The target is a DUF4843 domain-containing protein from Bacteroidales.

Target sequence: MMMKKNLYLLFWGLVILASCSQDDLLTYKNDPAIYFASKDVNYSFFYAESTLLKADVFVTVHAMGNPSSSDRSFSLIQSNVSDADAAVSGIHFLPLTSQEMQKRMVMPAGQSEVEVPITLLKDPSLDLKIVKLTLKVATNENFKVGVSECDSTNITFSSQAIKPTNWKDWYYAFGDSWGSVKMKFIIDNTGITNFDKIPSDALYYFLFLNTKLQQKLFEYNNAHPEAPLAEADGTLINFDNPYINPS

Starting binder sequence: MSEKEKELKEMLEPLFEKMSEKNGEEEGISVEEFEETFEKIKKFAKENNLTKEAKKIFLELYKEMMEEMKQ

Backbone model:
């Protein structure tokens, strides 16, 4: 006689394993369901190449229950259509009802999760506002709505520059001021697009970047003496830091 | 300046020359090249108890380069 098997529950967290017991993977008598377990997505076309007209962001859809031996379609809809910040189908994103998007809404045979590419469209309105697409699971012939706390996810996007929350950490490289023209100049001349990634003992790295940006700014301003590089409000761009600017 | 401090400066000066290269070239020194070269310089400075001097010399060369740029 073997030991009595333990019944256990999994927290929703990292691994959502349906409850399991000795009734061997017992939980599948319920209707299959899908849910989101990924974090909300934030995207900006500002950091992409200027010629880019669309971009894919990814959401992960999970299935509860046993994997199937066949492909199973699922349904995602926009639930925030009436919101003031709602992304507009066909303008800001490829319609979820389109043939291309419907082909992506398939749980493959033998799988319990799939990454779904959501195609965002670069519309000029995104220069002026931030929009949101709230994706929600809808019931279809294959799947029910899973856990109500996990039945939706948000994609927030624009073409606006977003000030890095750690901008102060870059002070020796970029100076104190931030603006969208300055940010674009940094990206174009350094290739940096991830500002959370700072090497340890970074002073010398920062001064290296500062050197490059000062040289590029000097070249630009010499080529445009009547129109030095400035923010839209006329504030001149600078990369002054404690070693250059007396304070 | 000690003999080791002079050697340290002679390691740093070529790095600054590479940092200031431009004019039709795609880029000067890459991030990887900078990090690789500078790790050797930091190791030398640490082994010779010159970490403070390395910072001082680096900042002096940096300020000189910035002043030349203003001309």

Every structure and binding outcome here comes from a computational prediction, and none has been measured in an experiment.

What happens with L59A+Y62V+M69R? The binder's L59 rests on the target's Y243, and its M69 on Q214 and Q215. Its Y62 lies against L207, Y243 and I244 and hydrogen bonds to N210 and N241. The variant is predicted to impair binding severely, and no reliable bound arrangement emerges. Shrinking both L59 and Y62 probably removes too much contact, though no single substitution can be blamed.

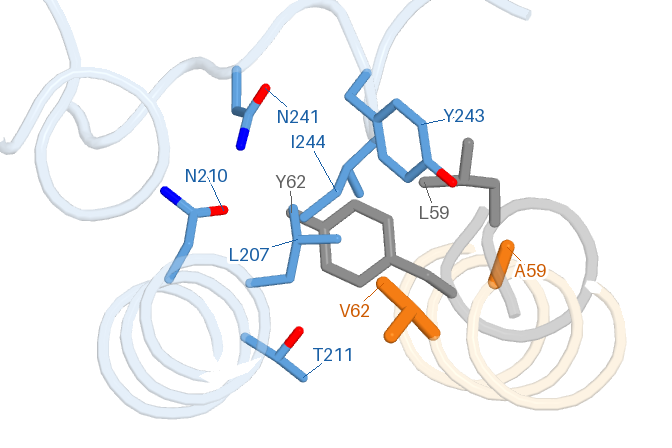
Y62V and L59A near the target's L207, N210, N241, Y243 and I244, with old side chains in gray, new ones in orange and target residues in blue. Throughout, dashed lines are the polar contacts of just the one model drawn; only those that persist from model to model count as bonds in the text.

How does E35M+M66Q+M69R fare? The binder's E35 only grazes the target's P199, M66 sits against T211, Q214 and I244, and M69 meets Q214 and Q215. Predicted binding is about the same. M35 reaches P199 and Y205, Q66 hydrogen bonds to T211 but leaves Q214, and R69 adds F218. Gains and losses may cancel, and the starting binder remains the best design so far.

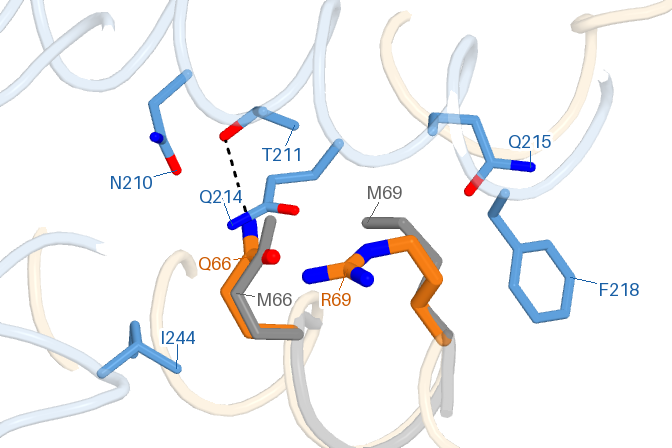
M66Q and M69R with the target's T211, Q214, Q215, F218 and I244.

What about Y62V+K63L+Q71L? Besides replacing Y62, with its hydrogen bonds to the target's N210 and N241, this changes the binder's K63, which lies on Y243, and Q71, which brushes F218. Together they are predicted to impair binding, and again the binder cannot be placed with confidence. Y62V is the shared suspect, since valine has neither tyrosine's reach nor its hydroxyl, but it has not been tried alone.

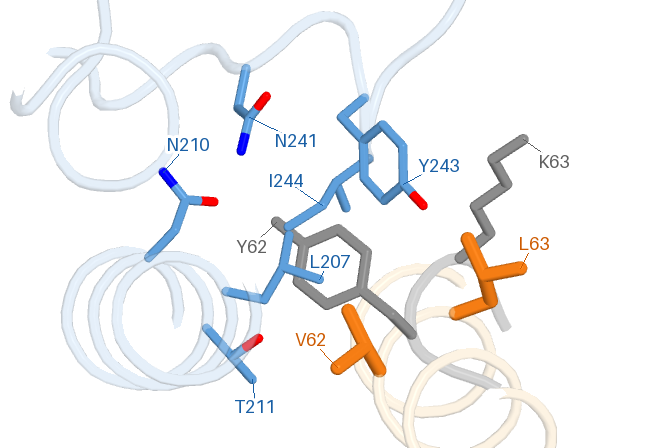
Y62V and K63L beside the target's L207, N210, N241, Y243 and I244.

What does V31N do? Valine, in the binder's second helix, makes a nonpolar contact with the target's F208. The substitution is predicted to improve binding. Asparagine keeps that contact and adds hydrogen bonds to K212 and the backbone of T190, so its amide seems to use polar partners that valine could not. This becomes the best design so far, and later variants inherit N31.

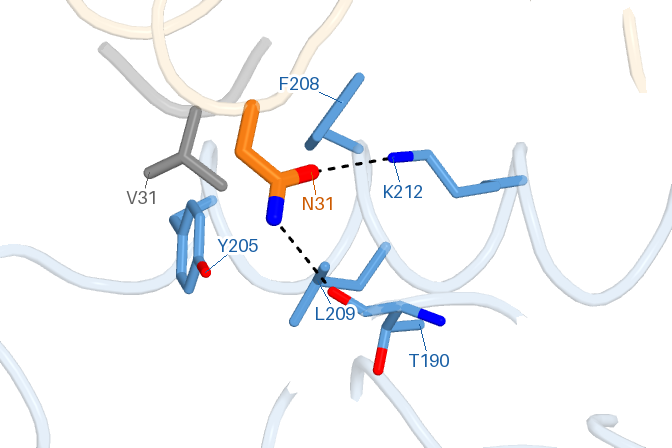
V31N among the target's T190, F208 and K212.

With N31 in place, what comes of K63R? The binder's lysine, in the third helix, lies along the ring of the target's Y243. Arginine is predicted to impair binding. It only skims Y243, I244 and P246, which suggests that keeping the positive charge does not make up for looser contact with the ring.

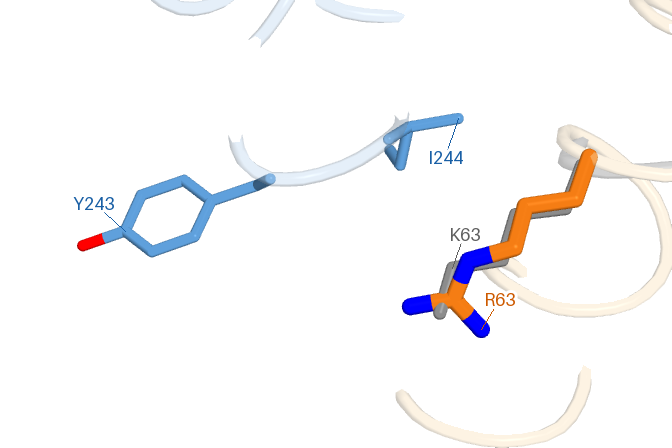
K63R next to the target's Y243 and I244.

And K63Y, which gives the same lysine's place against the target's Y243 to an aromatic ring? This too is predicted to impair binding. The tyrosine still rests on Y243, so the contacts do not explain the loss. K63 stays.

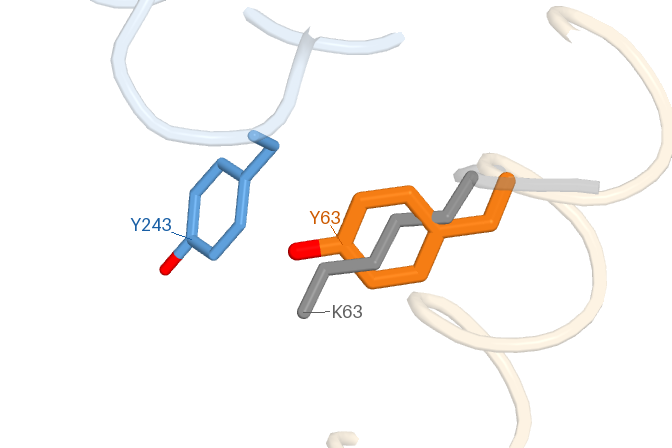
K63Y with the target's Y243.

What difference does F34Y make? The phenylalanine in the binder's second helix nestles against the target's Y204 and F208. The added hydroxyl is predicted to impair binding sharply. Y34 keeps F208, but its nonpolar contact with Y204 gives way to a hydrogen bond to that residue's backbone. A polar group probably fits poorly among these rings, even when it finds a partner.

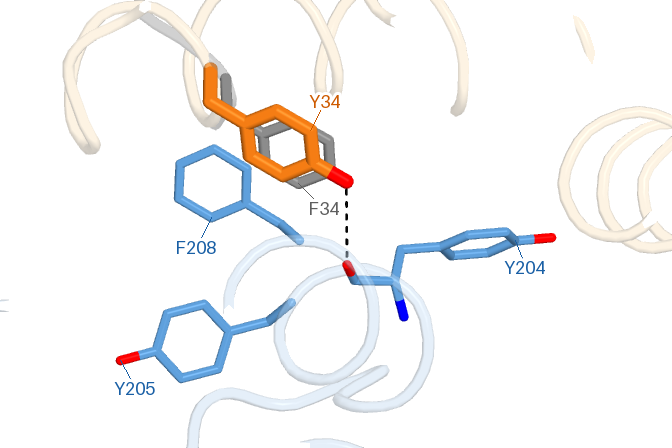
F34Y amid the target's Y204, Y205 and F208.

Where does M69I lead? The methionine, near the end of the binder's third helix, touches the target's Q214 and Q215. Isoleucine is predicted to improve binding. It lies against Q215 and F218, while the binder's F34 gains Y205, its K70 forms a salt bridge with D240, and its K55 loses a backbone hydrogen bond with Y204. Since R69 also reached F218 in a variant with no net gain, the branched nonpolar shape or the wider adjustment may be what counts. I69 joins N31 in the best design so far.

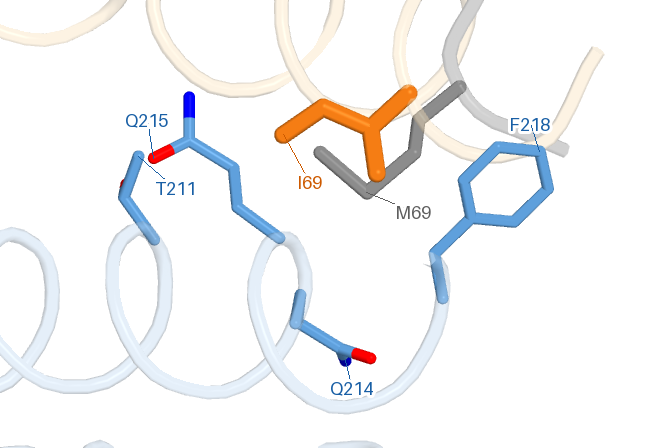
M69I near the target's Q214, Q215 and F218.

What follows from I29P? This isoleucine sits in a binder loop and leans on the target's F208. A large impairment of binding is predicted. Proline still touches F208 and the binder's Y62 gains contact with N210, but N31 comes away from F208 and K63 from Y243. Proline's constrained backbone may reshape the loop and shift the binder.

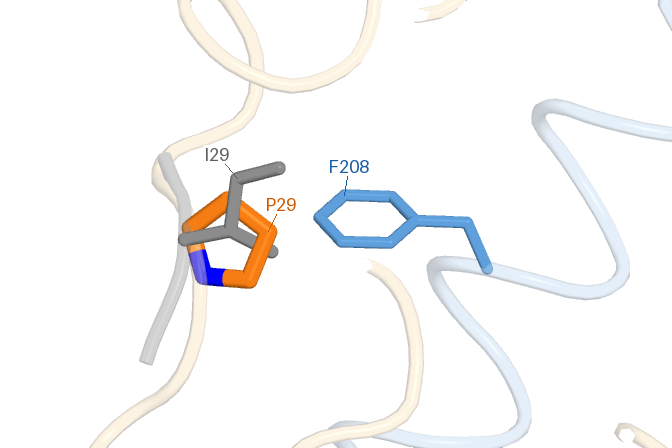
I29P against the target's F208.

How about F38K, where the binder's second helix sets a phenylalanine against the target's Y204? Lysine is predicted to impair binding heavily. It still meets Y204, yet the binder's I29 loses F208, N31 loses its bond to T190, and F34 loses Y205. A charge in this nonpolar cluster likely unsettles the neighbouring contacts.

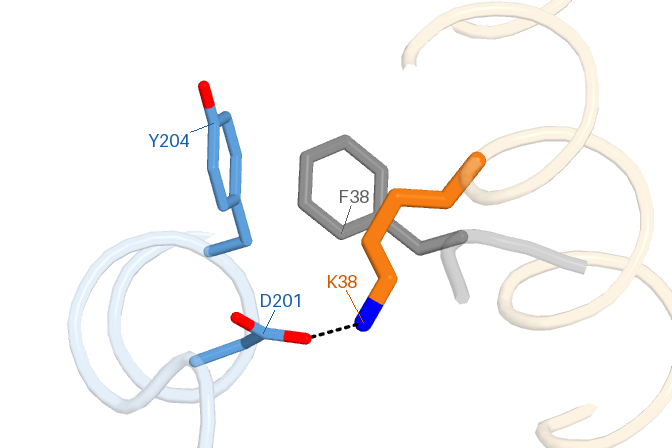
F38K with the target's D201 and Y204.

What is the effect of M65F? The methionine in the binder's third helix rests on the target's T211. This substitution is predicted to impair binding greatly. The ring touches both T211 and Q215, but the binder's F34 and E35 part from Y205. A bulky, rigid side chain here may tilt the binder, costing contact elsewhere.

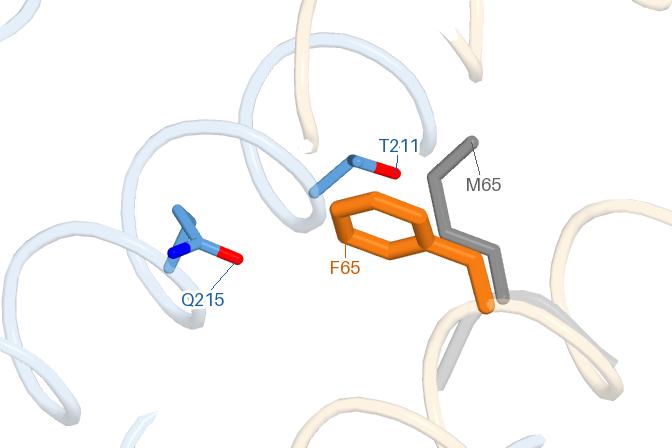
M65F beside the target's T211 and Q215.

What do we get from E35L+A54L+M66I? In the best design so far, the binder's E35 lies on the target's Y205, A54 hardly reaches Y204, and M66 contacts T211, Q214 and I244. The combination is predicted to improve binding. L35 and I66 keep their predecessors' partners, and L54 now rests on Y204, which the binder's K55 leaves. N31 also gains Y205, and Y62 settles against N210 and T211. Better nonpolar coverage of the two target tyrosines is a plausible reason, though the credit cannot be divided. All three substitutions are carried forward.

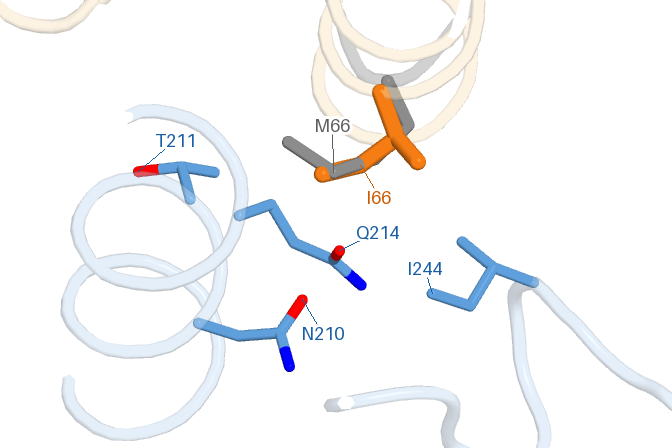
M66I with the target's N210, T211, Q214 and I244.

From this new base, how does F38I+T51I+M65T do? The binder's F38 sits on the target's Y204, T51 just brushes it, and M65 lies on T211. Little change in binding is predicted. I38 holds Y204, while I51 and T65 scarcely touch the target. The binder's L35 and K42 gain contacts as Y62 and I69 lose some, perhaps an even trade. The variant is not kept.

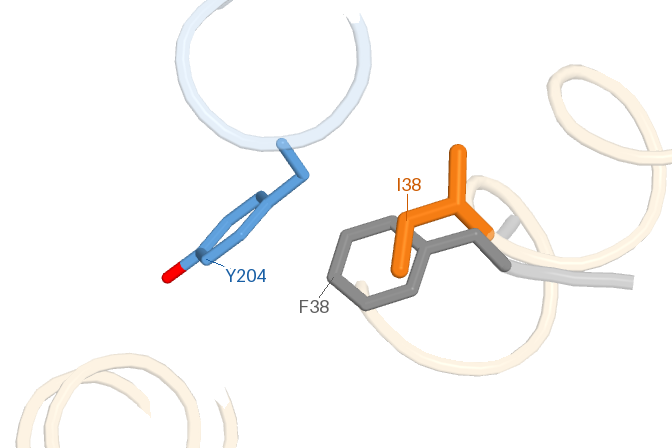
F38I against the target's Y204.

And if F38M alone replaces the ring that faces the target's Y204? Predicted binding is essentially unchanged, so F38 stays. Methionine keeps Y204. The binder's L35 gains P199 and its K42 gains Y204 and a hydrogen bond to the D201 backbone, while Y62 loses Y243. Taken with isoleucine and lysine, this suggests that position 38 needs a nonpolar side chain, though not necessarily a ring.

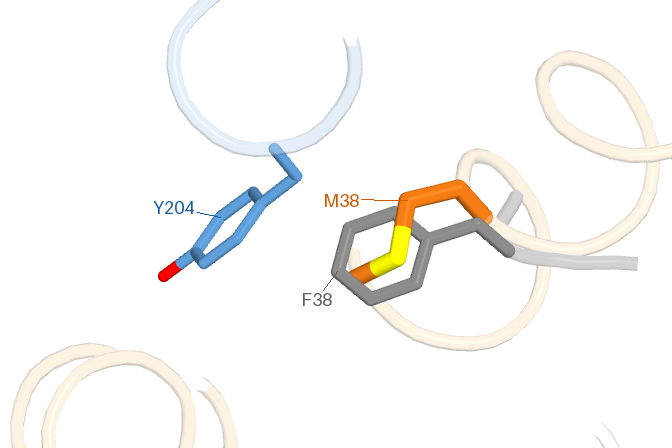
F38M against the target's Y204.

What of F38M+K63R+M65L, at binder positions that touch the target's Y204, Y243 and T211 respectively? The predicted effect on binding is negligible, and the best design so far stands. M38 and L65 keep their partners, K42 makes the same gains as before, and R63 now hydrogen bonds to the backbone of Y243. That bond may be why arginine, costly on its own earlier, is tolerated here, but the surrounding sequence also differs.

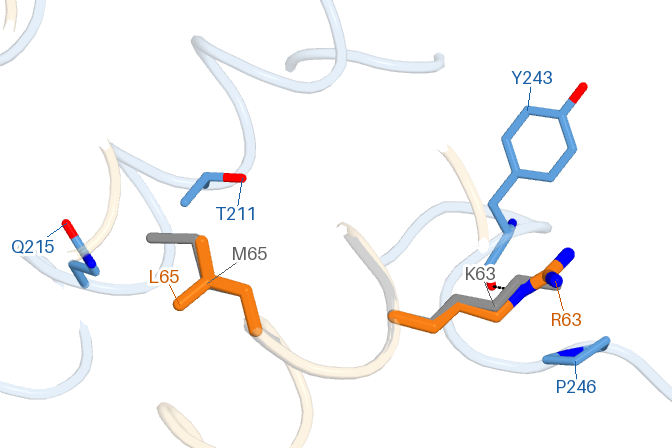
K63R and M65L near the target's T211, Q215, Y243 and P246.

How does the binder respond to F34N? Its F34 now touches the target's Y204, Y205 and F208. Asparagine is predicted to impair binding drastically. It makes no lasting contact with the target. The binder's L15, F38 and F58 close in on F208, while N31 loses F208 and K212, and Y62 loses T211. The small polar residue seems to leave a gap around which the interface rearranges.

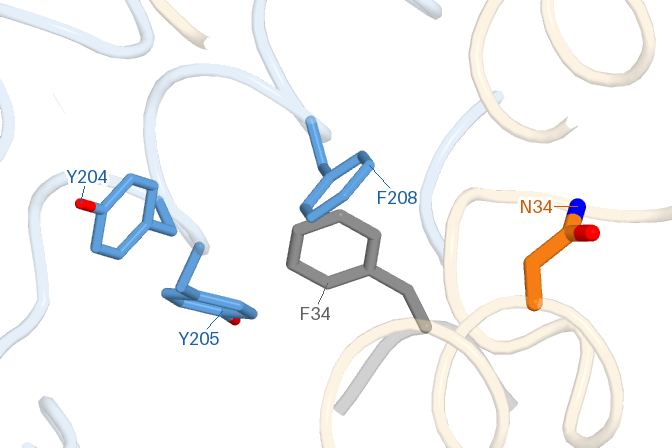
F34N with the target's Y204, Y205 and F208.

What results from K22R+L54R+Y62F? The binder's loop residue K22 grazes the target's Q215 and E219, and L54 rests on Y204. Y62 spans L207, N210, T211, Y243 and I244 and hydrogen bonds to N210 and N241. The set is predicted to impair binding severely. R22 reaches F218, and R54 forms a salt bridge with D201 while the binder's K42 loses its own. F62 retains only L207 and I244. The missing hydroxyl and the charge replacing L54 are both plausible causes.

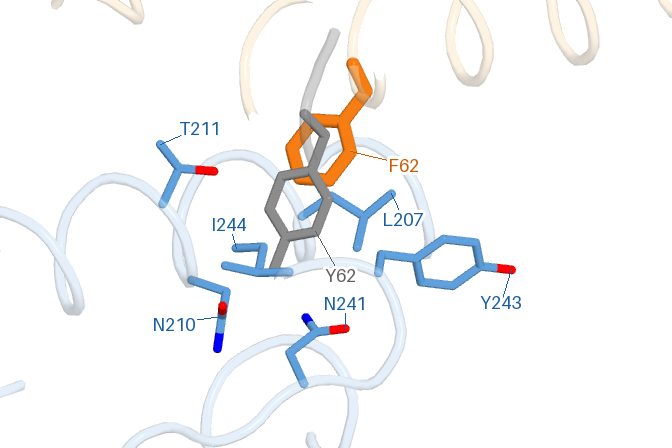
Y62F among the target's L207, N210, T211, N241, Y243 and I244.

What would you expect of N31R+F58K+K63I? The binder's N31 bonds to the target's T190 and K212 and touches Y205 and F208, F58 lies on Y204 and L207, and K63 on Y243. The variant is predicted to impair binding greatly, leaving no dependable model of the complex. Arginine close to the target's K212 and lysine in a nonpolar site could each be costly, but their effects cannot be separated.

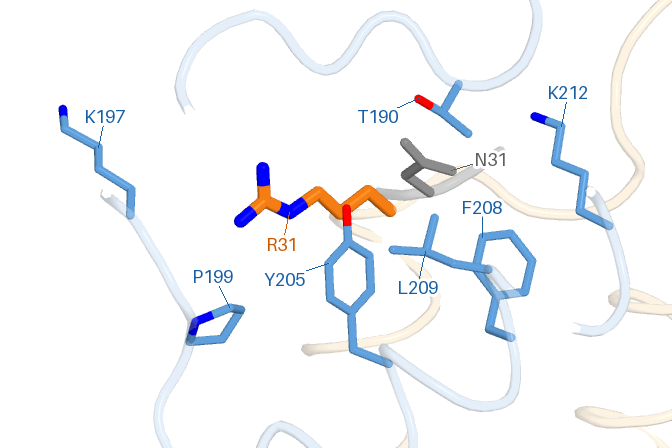
N31R near the target's T190, Y205, F208 and K212.

The best design overall is therefore V31N+E35L+A54L+M66I+M69I, which is predicted to bind far better than the starting binder and has a confidently modelled interface.

Final binder sequence: MSEKEKELKEMLEPLFEKMSEKNGEEEGISNEEFLETFEKIKKFAKENNLTKELKKIFLELYKEMIEEIKQ

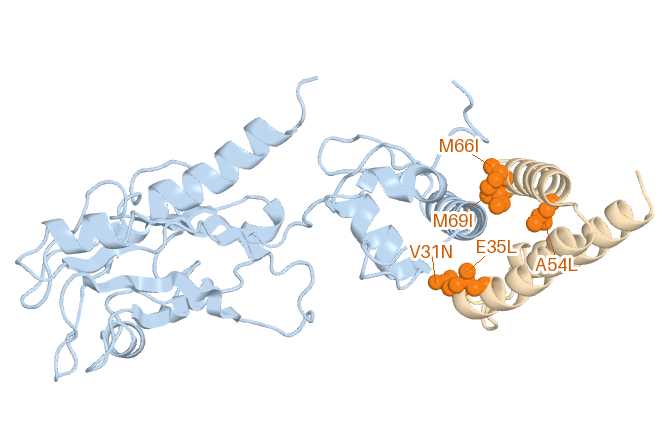
The final complex, with the target in pale blue, the binder in pale orange and the side chains that differ from the start as orange spheres.

So what does this target want from a binder? The predictions favor nonpolar cover for its Y204, Y205, L207 and F208, supplied by the binder's M19, I29, F34, L35, F38, L54 and F58. Phenylalanine is preferred at 34, whereas 38 also accepts methionine or, in combination, isoleucine. Along the target's T211, Q214, Q215, F218 and I244, they favor a moderately sized residue at binder position 65 and isoleucine at 69, with isoleucine also serving at 66.

Polar groups are favored where they meet suitable target partners: N31 with T190 and K212, K42 with D201, and K70 with D240. The binder's Y62 combines broad contact with hydrogen bonds to N210 and N241, and every variant lacking it fares worse, although each has other substitutions too. L59 and K63 cover the target's Y243, and lysine is the safest choice at 63.

The predictions argue against polar side chains at binder position 34, lysine at 38, proline at 29 and a bulky ring at 65. They also show that a new hydrogen bond or contact is favorable only if the rest of the interface holds up around it.